Nanobody variants against ACP phosphodiesterase

The target is ACP phosphodiesterase from Bacteroidota, possibly a single domain of it: MNYLSHIYLSGDNEDIILGNFLGDYVKGHLSKLHDTSYNKDIILGIALHRQIDAFTDQHPIVKQSMSRIRHRYHKFSGIVIDMFYDHIFAKNFHHFSAIELENFSANFYQILQKREDDLPAALDRMIISMTSRDWLTNYANLEGLKWSLKGISSRLKYESDIENATEILTAQYQEFEDDFFQFFPEIQAHCQKFIENPVF

The starting nanobody, numbered sequentially along the chain: QWQLVESGGGLVQAGGSLRLSCTASGFTVSDYDMGWYRQTAGNEREWVAFIGINGRAAYADSVKGRFTISRDNAKNTVYLQMNSLKPEDTAVYYCAADEYFSYDIFHWGQGTPVTVSS

Co-folded model of the target and the binder:
């Protein structure tokens, strides 16, 4: 799962949303975060990010999706499926929210602007790029997905060619869509339970 | 096809000001995120400033409060206003265009040298 799904699964609490957004940036054991300036709900959001990744990585349906591309993308298969699922989620966003995807995305960008002082300076260029190009809304179309994959590819240590994975997606679109719709209700229920009764 | 031409560099005393210009051809600067980088001999290029198509800007800690990035869409030009210059600002300054919105892979200009004397 990538930014759009992570933010949606965080609910409406801005601190949990920020913590989940920071989840790839913040490293180390959660117990050591109590010595930082992060409040309890930001730490919960970081924990939620890790819960989503752990639940996703072990899930049989996600492994099935990865197996469809593993011969082509090998160790990058997880990254590619994360983006495929965010594309499918964005395209079908009306099934999950009464709020339009564009408005959901804009509300998140306003949180990033409002909470600028709570965000590390190292993320400034990424946040500018994300908000300028409306990454989350553009996940819904294949051009936007391809540009996002190209951006990820540019930041990988090894040559990956993952921007061309949209060809596999279109060739097997129904299979990936079926996988996503079987998977997403399970991760959604898991995240709701975790937020309501956090154990970390 | 994409070209960026920097100008406005030169020699300046510490405490002084310069305005760098970056004029683009082959594309429209208002459609892309733009940045300024700088490089000293033997070192990698260092990020200085970045501006998104929505006008949001960010700066490296070393230049915050002293440098301002802006654009003039009518002239297809991006500026770096550099105030309160220090000898450590001495570098070749490069304009960057982010065609893929990667914030990491850019089209580069040829650079304009800036020397700040004590």
């Amino acid at each position: 799962m990538n930014y759009l799904s992570h933010i949606y699964l965080s609910g409406d609490n801005e601190d949990i949303i920020l913590g989940n957004f920071l989840g790839d940036y913040v490293k180390g054991h959660l117990s050591k975060l109590h010595d930082t300036s992060y409040n309890k709900d930001i730490i919960l959001g970081i924990a939620l990010h890790r819960q989503i990744d752990a639940f996703t990585d072990q899930h049989p349906i996600v492994k099935q999706s990865m197996s469809r591309i593993r011969h082509r993308y090998h160790k990058f298969s997880g990254i590619v499926i994360d983006m495929f699922y965010d594309h499918i989620f964005a395209k079908n966003f009306h099934h999950f929210s009464a709020i339009e995807l564009e408005n959901f995305s804009a509300n998140f960008y306003q949180i990033l602007q409002k909470r600028e002082d709570d965000l590390p300076a190292a993320l400034d260029r990424m946040i500018i790029s994300m908000t300028s190009r409306d990454w989350l809304t553009n996940y819904a179309n294949l051009e936007g997905l391809k540009w996002s994959l190209k951006g990820i590819s540019s930041r990988l240590k090894y040559e990956s060619d993952i921007e061309n994975a949209t060809e596999i997606l279109t060739a097997q679109y129904q299979e990936f869509e079926d996988d996503f719709f079987q998977f997403f209700p399970e991760i959604q229920a898991h995240c709701q339970k975790f937020i309501e009764n956090p154990v970390f | 096809q994409w070209q960026l031409v920097e100008s406005g560099g030169g020699l300046v005393q510490a405490g002084g000001s310069l305005r760098l210009s970056c004029t683009a051809s082959g594309f429209t600067v208002s459609d892309y995120d733009m940045g300024w980088y700088r490089q000293t001999a033997g070192n990698e290029r260092e990020w200085v400033a970045f501006i998104g198509i929505n006008g949001r800007a960010a700066y490296a800690d070393s230049v915050k409060g002293r440098f301002t990035i802006s654009r003039d869409n009518a002239k297809n030009t991006v500026y770096l206003q550099m105030n309160s210059l220090k000898p450590e600002d001495t570098a070749v300054y490069y304009c960057a265009a982010d065609e893929y919105f990667s914030y990491d892979i850019f089209h580069w200009g040829q650079g304009t040298p800036v020397t700040v004397s004590s």

All structures here are computer models, and every binding outcome is a prediction drawn from them rather than a measurement.

Q: Binder D33 in CDR1 hydrogen-bonds to target S132, while F101 in CDR3 lies against target R133 and W147 and bonds through its backbone to S129. What do D33L and F101Y do together?

A: The variant is predicted to bind far worse, so the start remains the baseline. It has no reliable bound position. Leucine cannot make aspartate's hydrogen bond, and the added hydroxyl may crowd the ring's site, so either edit could be responsible.

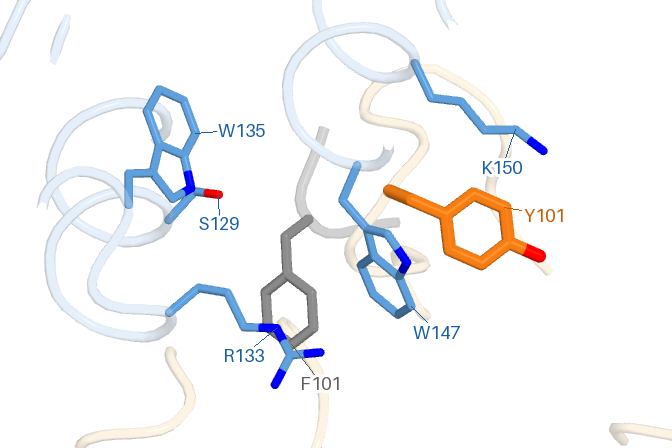
F101Y overlaid on the earlier pose near target R133 and W147, with the old side chain gray, the new one orange and target residues blue. Dashes in these pictures mark polar contacts in a single prediction; only those that persist from model to model count as bonds in the text.

Q: In CDR3, Y100 grazes target W147 and K150. Y103 nestles among target R125, M126, S129, W135 and R155, hydrogen-bonding to the last. How does Y100W with Y103Q fare?

A: It ranks lower, and its placement is uncertain. Glutamine probably cannot replace the broad packing surface of the ring at 103, though tryptophan at 100 may also contribute.

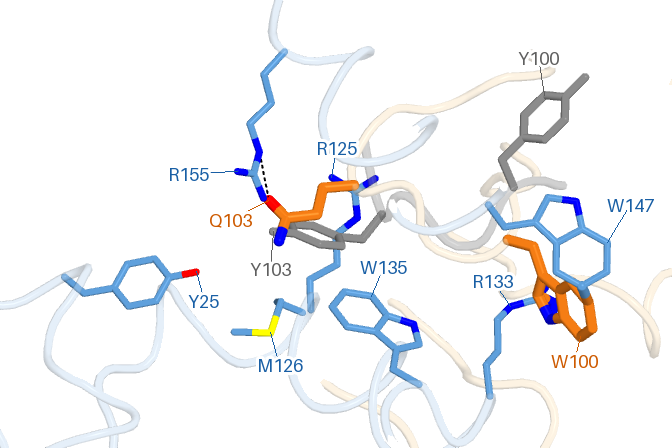
Y103Q and Y100W near target R125, W135, W147 and R155.

Q: Binder D98 only brushes target S129, as D104 does target S154 and R155. What if these CDR3 acids become aromatic, through D98Y and D104W?

A: The predicted effect is neutral, and neither edit is kept. W104 rests against target S154, and Y98 skims target R125 and R133. Elsewhere, binder R56 trades packing with target Q113 for a salt bridge to E116, while binder E99 and Y100 meet target W147 and R133, respectively. The added contacts bring no evident advantage.

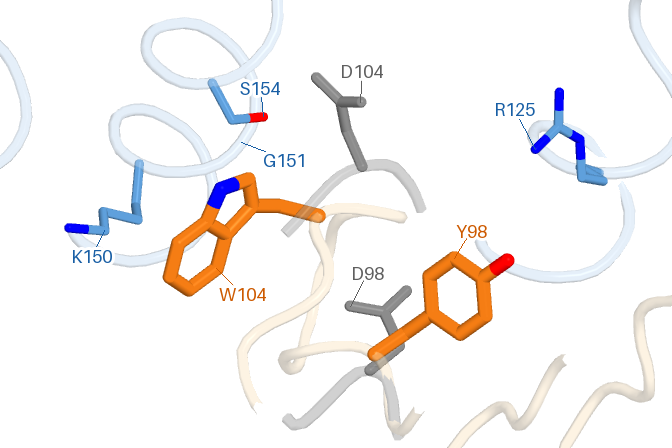
D104W and D98Y near target R125 and S154, with the old binder overlaid on the new pose.

Q: N54 in CDR2 hydrogen-bonds to target T131, and binder Y103 contacts the patch around target M126 and W135. What follows from N54H and Y103E?

A: A far weaker binder is expected, with no dependable pose. Glutamate might seem suited to target R125 and R155, but charge may be a poor substitute for aromatic packing. The histidine's share is unknown.

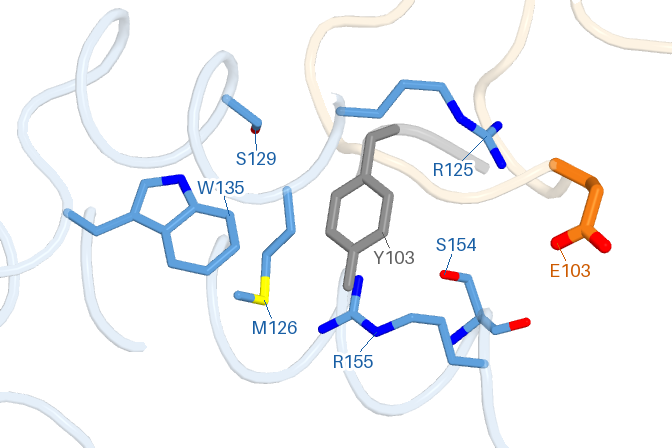
Y103E overlaid on the earlier pose, beside target R125, W135 and R155.

Q: What about Y100D and Y103R, which put charges in place of the tyrosine skimming target W147 and the one lying against target R125 and R155?

A: The modelled interaction gets much weaker, and no convincing complex emerges. Arginine at 103 could be repelled by the target's arginines, although losing the ring is common to the glutamine and glutamate variants too.

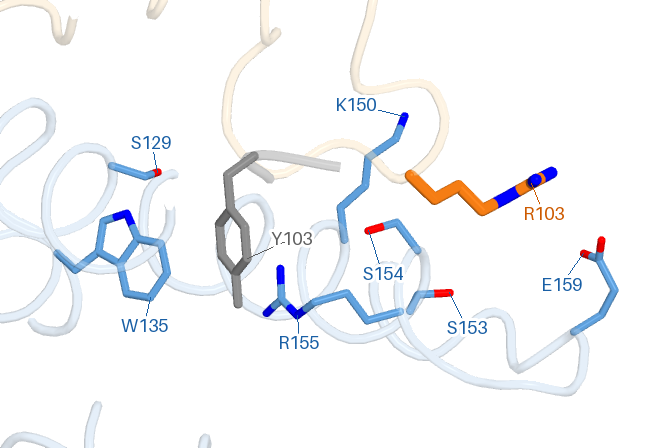
Y103R overlaid on the earlier pose, near target W135, S154 and R155.

Q: A58 in CDR2 sits against target D124, and I105 in CDR3 against target S154. How do A58Y and I105T compare with the baseline?

A: The pair ranks far lower and cannot be placed reliably. Tyrosine may be too large for alanine's space, and threonine offers less nonpolar surface than isoleucine.

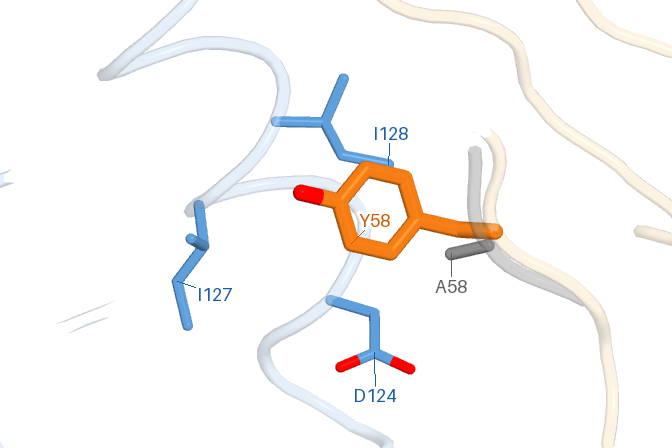
A58Y overlaid on the earlier pose, beside target D124, I127 and I128.

Q: What does D33I do alone, replacing the aspartate that hydrogen-bonds to target S132?

A: The predicted effect is strongly negative, and the binding geometry becomes uncertain. This isolates position 33, where a small polar acid probably suits the surface around target S132 and R133 better than a branched hydrocarbon does.

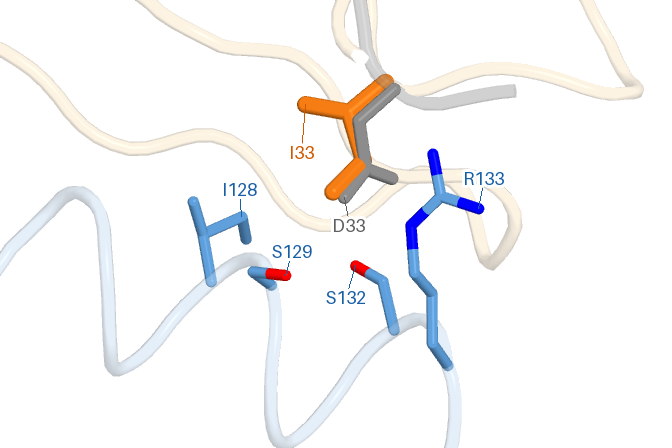
D33I beside target S129, S132 and R133.

Q: Binder I51 has slight contact with target I128, and N54 bonds to target T131. What comes of I51V with N54K?

A: The variant ranks about level, and the baseline stays. V51 has no lasting contact, and K54 leans on target S132 in place of the T131 bond. Binder R56 again swaps packing with target Q113 for a salt bridge to E116. The T131 bond therefore seems replaceable.

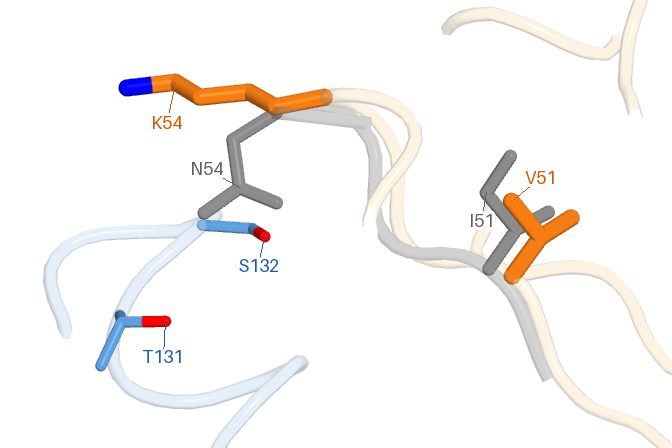
N54K and I51V with target T131 and S132.

Q: F106 in CDR3 makes no consistent contact with the target. Does F106L matter?

A: It is predicted to bind worse, with no well-defined pose. Target contacts do not explain the result.

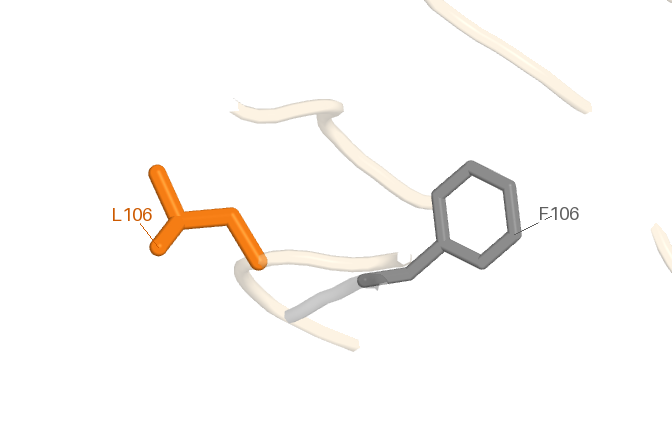
F106L, with no target residue close enough to draw.

Q: Binder R56 hydrogen-bonds to target Q113 and lies along Q113 and I128, while binder A58 meets target D124. What happens with R56G and A58Y?

A: This is expected to be a much weaker binder, and its position is unresolved. Glycine removes the arginine's contacting side chain. Both variants carrying A58Y fall steeply, which suggests crowding, but neither isolates that edit.

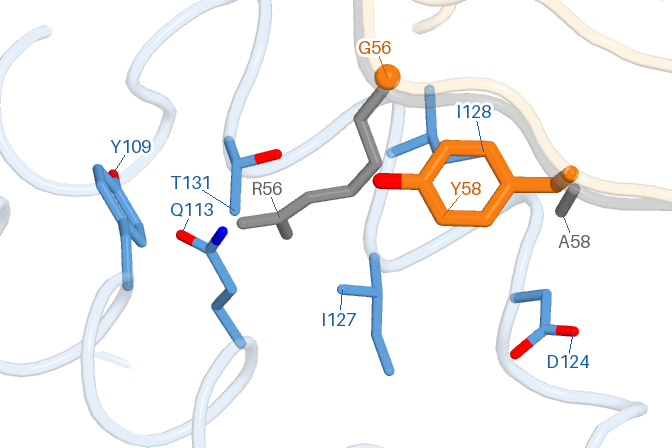
R56G and A58Y overlaid on the earlier pose, near target Q113, D124 and I128.

Q: Binder D98 makes only glancing contact with target S129. What is the effect of D98A?

A: The variant is predicted to bind better and becomes the baseline. A98 has no stable target contact, but binder Y100 now presses against target R133, and F101 reaches target N138 and G144. Removing a poorly partnered charge may let CDR3 settle more closely.

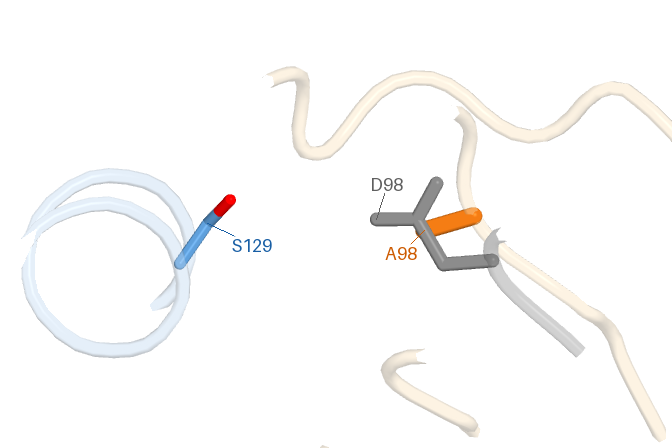
D98A beside target S129.

Q: Y32 in CDR1 lightly touches target R133, and binder F106 has no lasting partner on the target. What if Y32H and F106L join D98A?

A: The modelled interaction gets stronger, and both edits are carried forward. H32 still only grazes target R133, and L106 stays out of regular contact. However, target R133 gains packing from binder D33 and a hydrogen bond from the Y100 backbone, suggesting a shift in the loops. F106L alone ranks lower on the starting design, so its effect may depend on context, or Y32H may outweigh it.

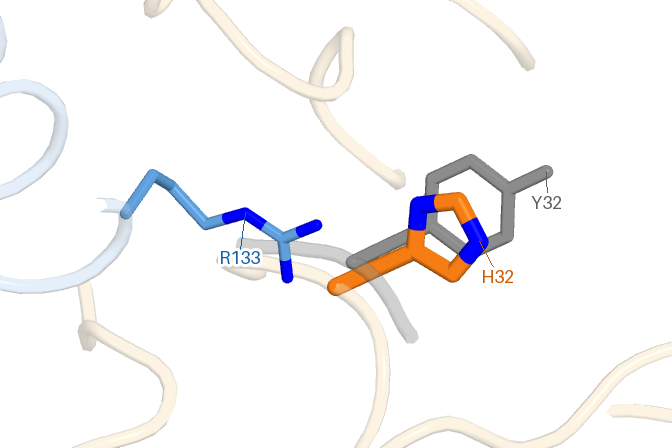
Y32H beside target R133.

Q: Binder Y100 now has that backbone bond and rests on target W147. Binder S102 makes a backbone bond to target S129 and touches G151. How do Y100G and S102T fare?

A: The predicted effect is positive, making this the new baseline. Both backbone bonds persist, and binder T102 and E99 now cover target W147. Binder F101 exchanges packing with target W135 for a backbone bond to it, and Y103 gains contact with target S129. Glycine's flexibility and threonine's extra methyl may together improve the loop's fit.

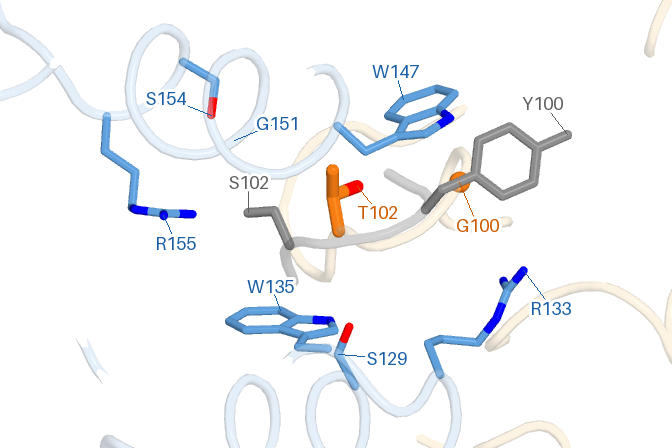
S102T and Y100G among target S129, R133, W135 and W147.

Q: Binder G100 bonds to target R133 through its backbone. What does G100L do?

A: It ranks far lower and is not kept. L100 lies against target W147, but the backbone bond is gone. Binder T102 shifts from target W147 to G151, binder D33 loses its packing with target R133, and F101 leaves target G144. Leucine seems to displace threonine and unsettle the loop. Tyrosine fits at 100 in earlier baselines, but alongside S102.

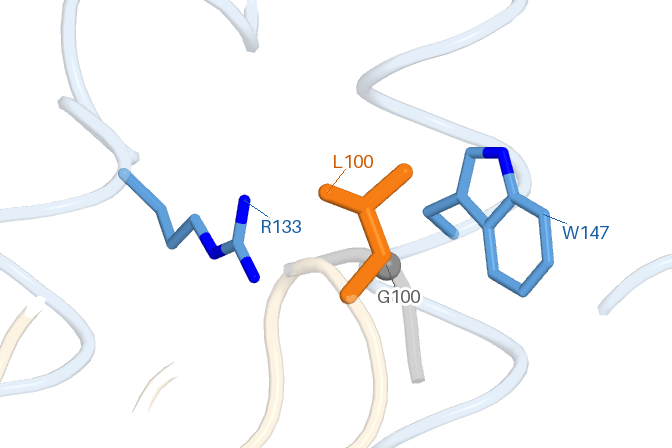
G100L beside target R133 and W147.

Q: Binder D33 bonds to target S132 and lies against R133, which also holds the binder's G100 backbone. What about D33N with G100Y?

A: Binding is predicted to be far worse, with no trustworthy pose. Asparagine removes a negative charge beside target R133, and the restored tyrosine may compete for space with binder T102. These effects cannot be separated here.

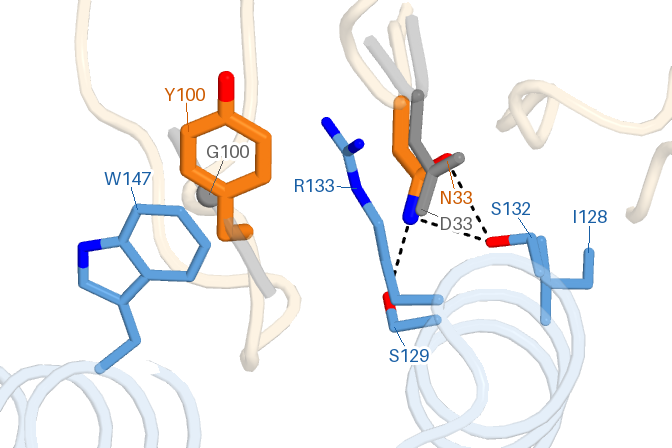
D33N and G100Y near target S132, R133 and W147.

Q: In this baseline, binder D104 hydrogen-bonds to target S154 and forms a salt bridge with R155. What follows from D104G?

A: A weaker binder is expected, so D104 stays. Glycine makes no steady contact, and losing those polar links is the likely cost.

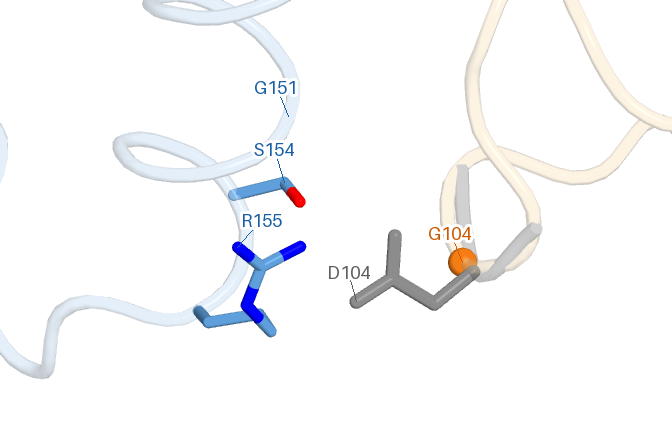
D104G beside target G151, S154 and R155.

Q: Binder A58 touches target D124, and Y103 spans target R125, M126, S129, W135 and R155. What do A58G and Y103I change?

A: The modelled interaction gets weaker, and the baseline holds. G58 merely skims target D124 and I128. I103 keeps target R125, M126 and W135 but misses S129 and R155. Binder F101, T102 and D104 lose their hydrogen bonds to target W135, S129 and S154, respectively, though F101 regains packing there and binder D33 bonds to and rests against S129. Isoleucine probably fills only part of the ring's site.

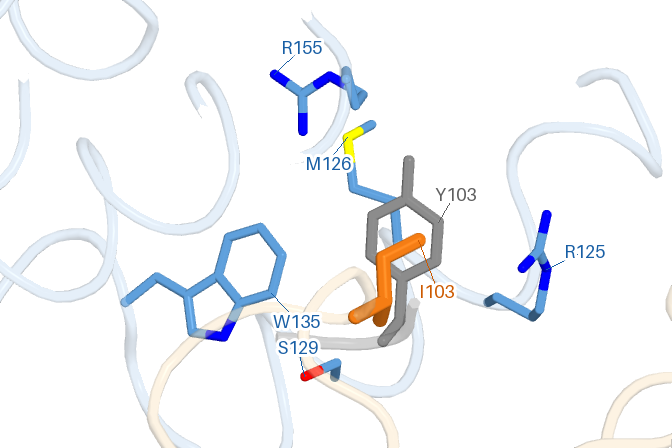
Y103I among target R125, M126, S129, W135 and R155.

The best design overall carries Y32H, D98A, Y100G, S102T and F106L, and is predicted to bind far better than the start, with a confidently modelled interface: QWQLVESGGGLVQAGGSLRLSCTASGFTVSDHDMGWYRQTAGNEREWVAFIGINGRAAYADSVKGRFTISRDNAKNTVYLQMNSLKPEDTAVYYCAAAEGFTYDILHWGQGTPVTVSS

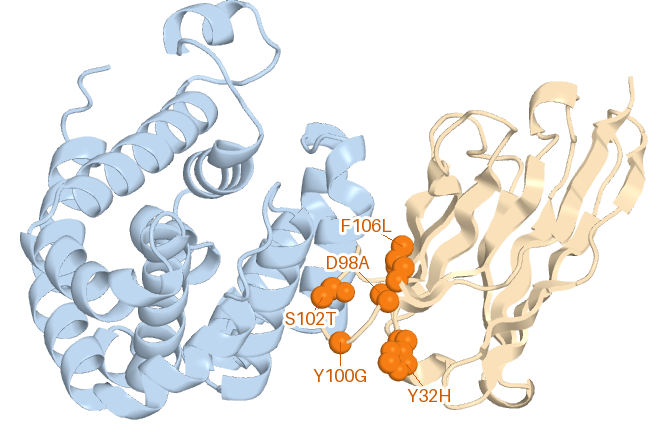
The final complex, with the target pale blue, the binder pale orange and side chains that differ from the start as orange spheres.

The predictions favor a CDR3 with aromatic rings at 101 and 103: F101 against target R133, N138, G144 and W147, and Y103 across target R125, M126, W135 and R155. They also favor a small A98 and the G100 and T102 pair, with backbone bonds to target R133 and S129. Acids suit binder position 33, beside target S132 and R133, and position 104, beside target R155. Binder Y37, W47 and F50 hold target R125, while R56 and E99 form salt bridges with target E116 and K150, though no variant tests these individually.

The clearest things to avoid are a hydrophobic residue at binder position 33, leucine at 100 alongside T102, and glycine at 104. Replacing Y103 or putting tyrosine at 58 also looks unfavorable, although that evidence comes only from paired edits.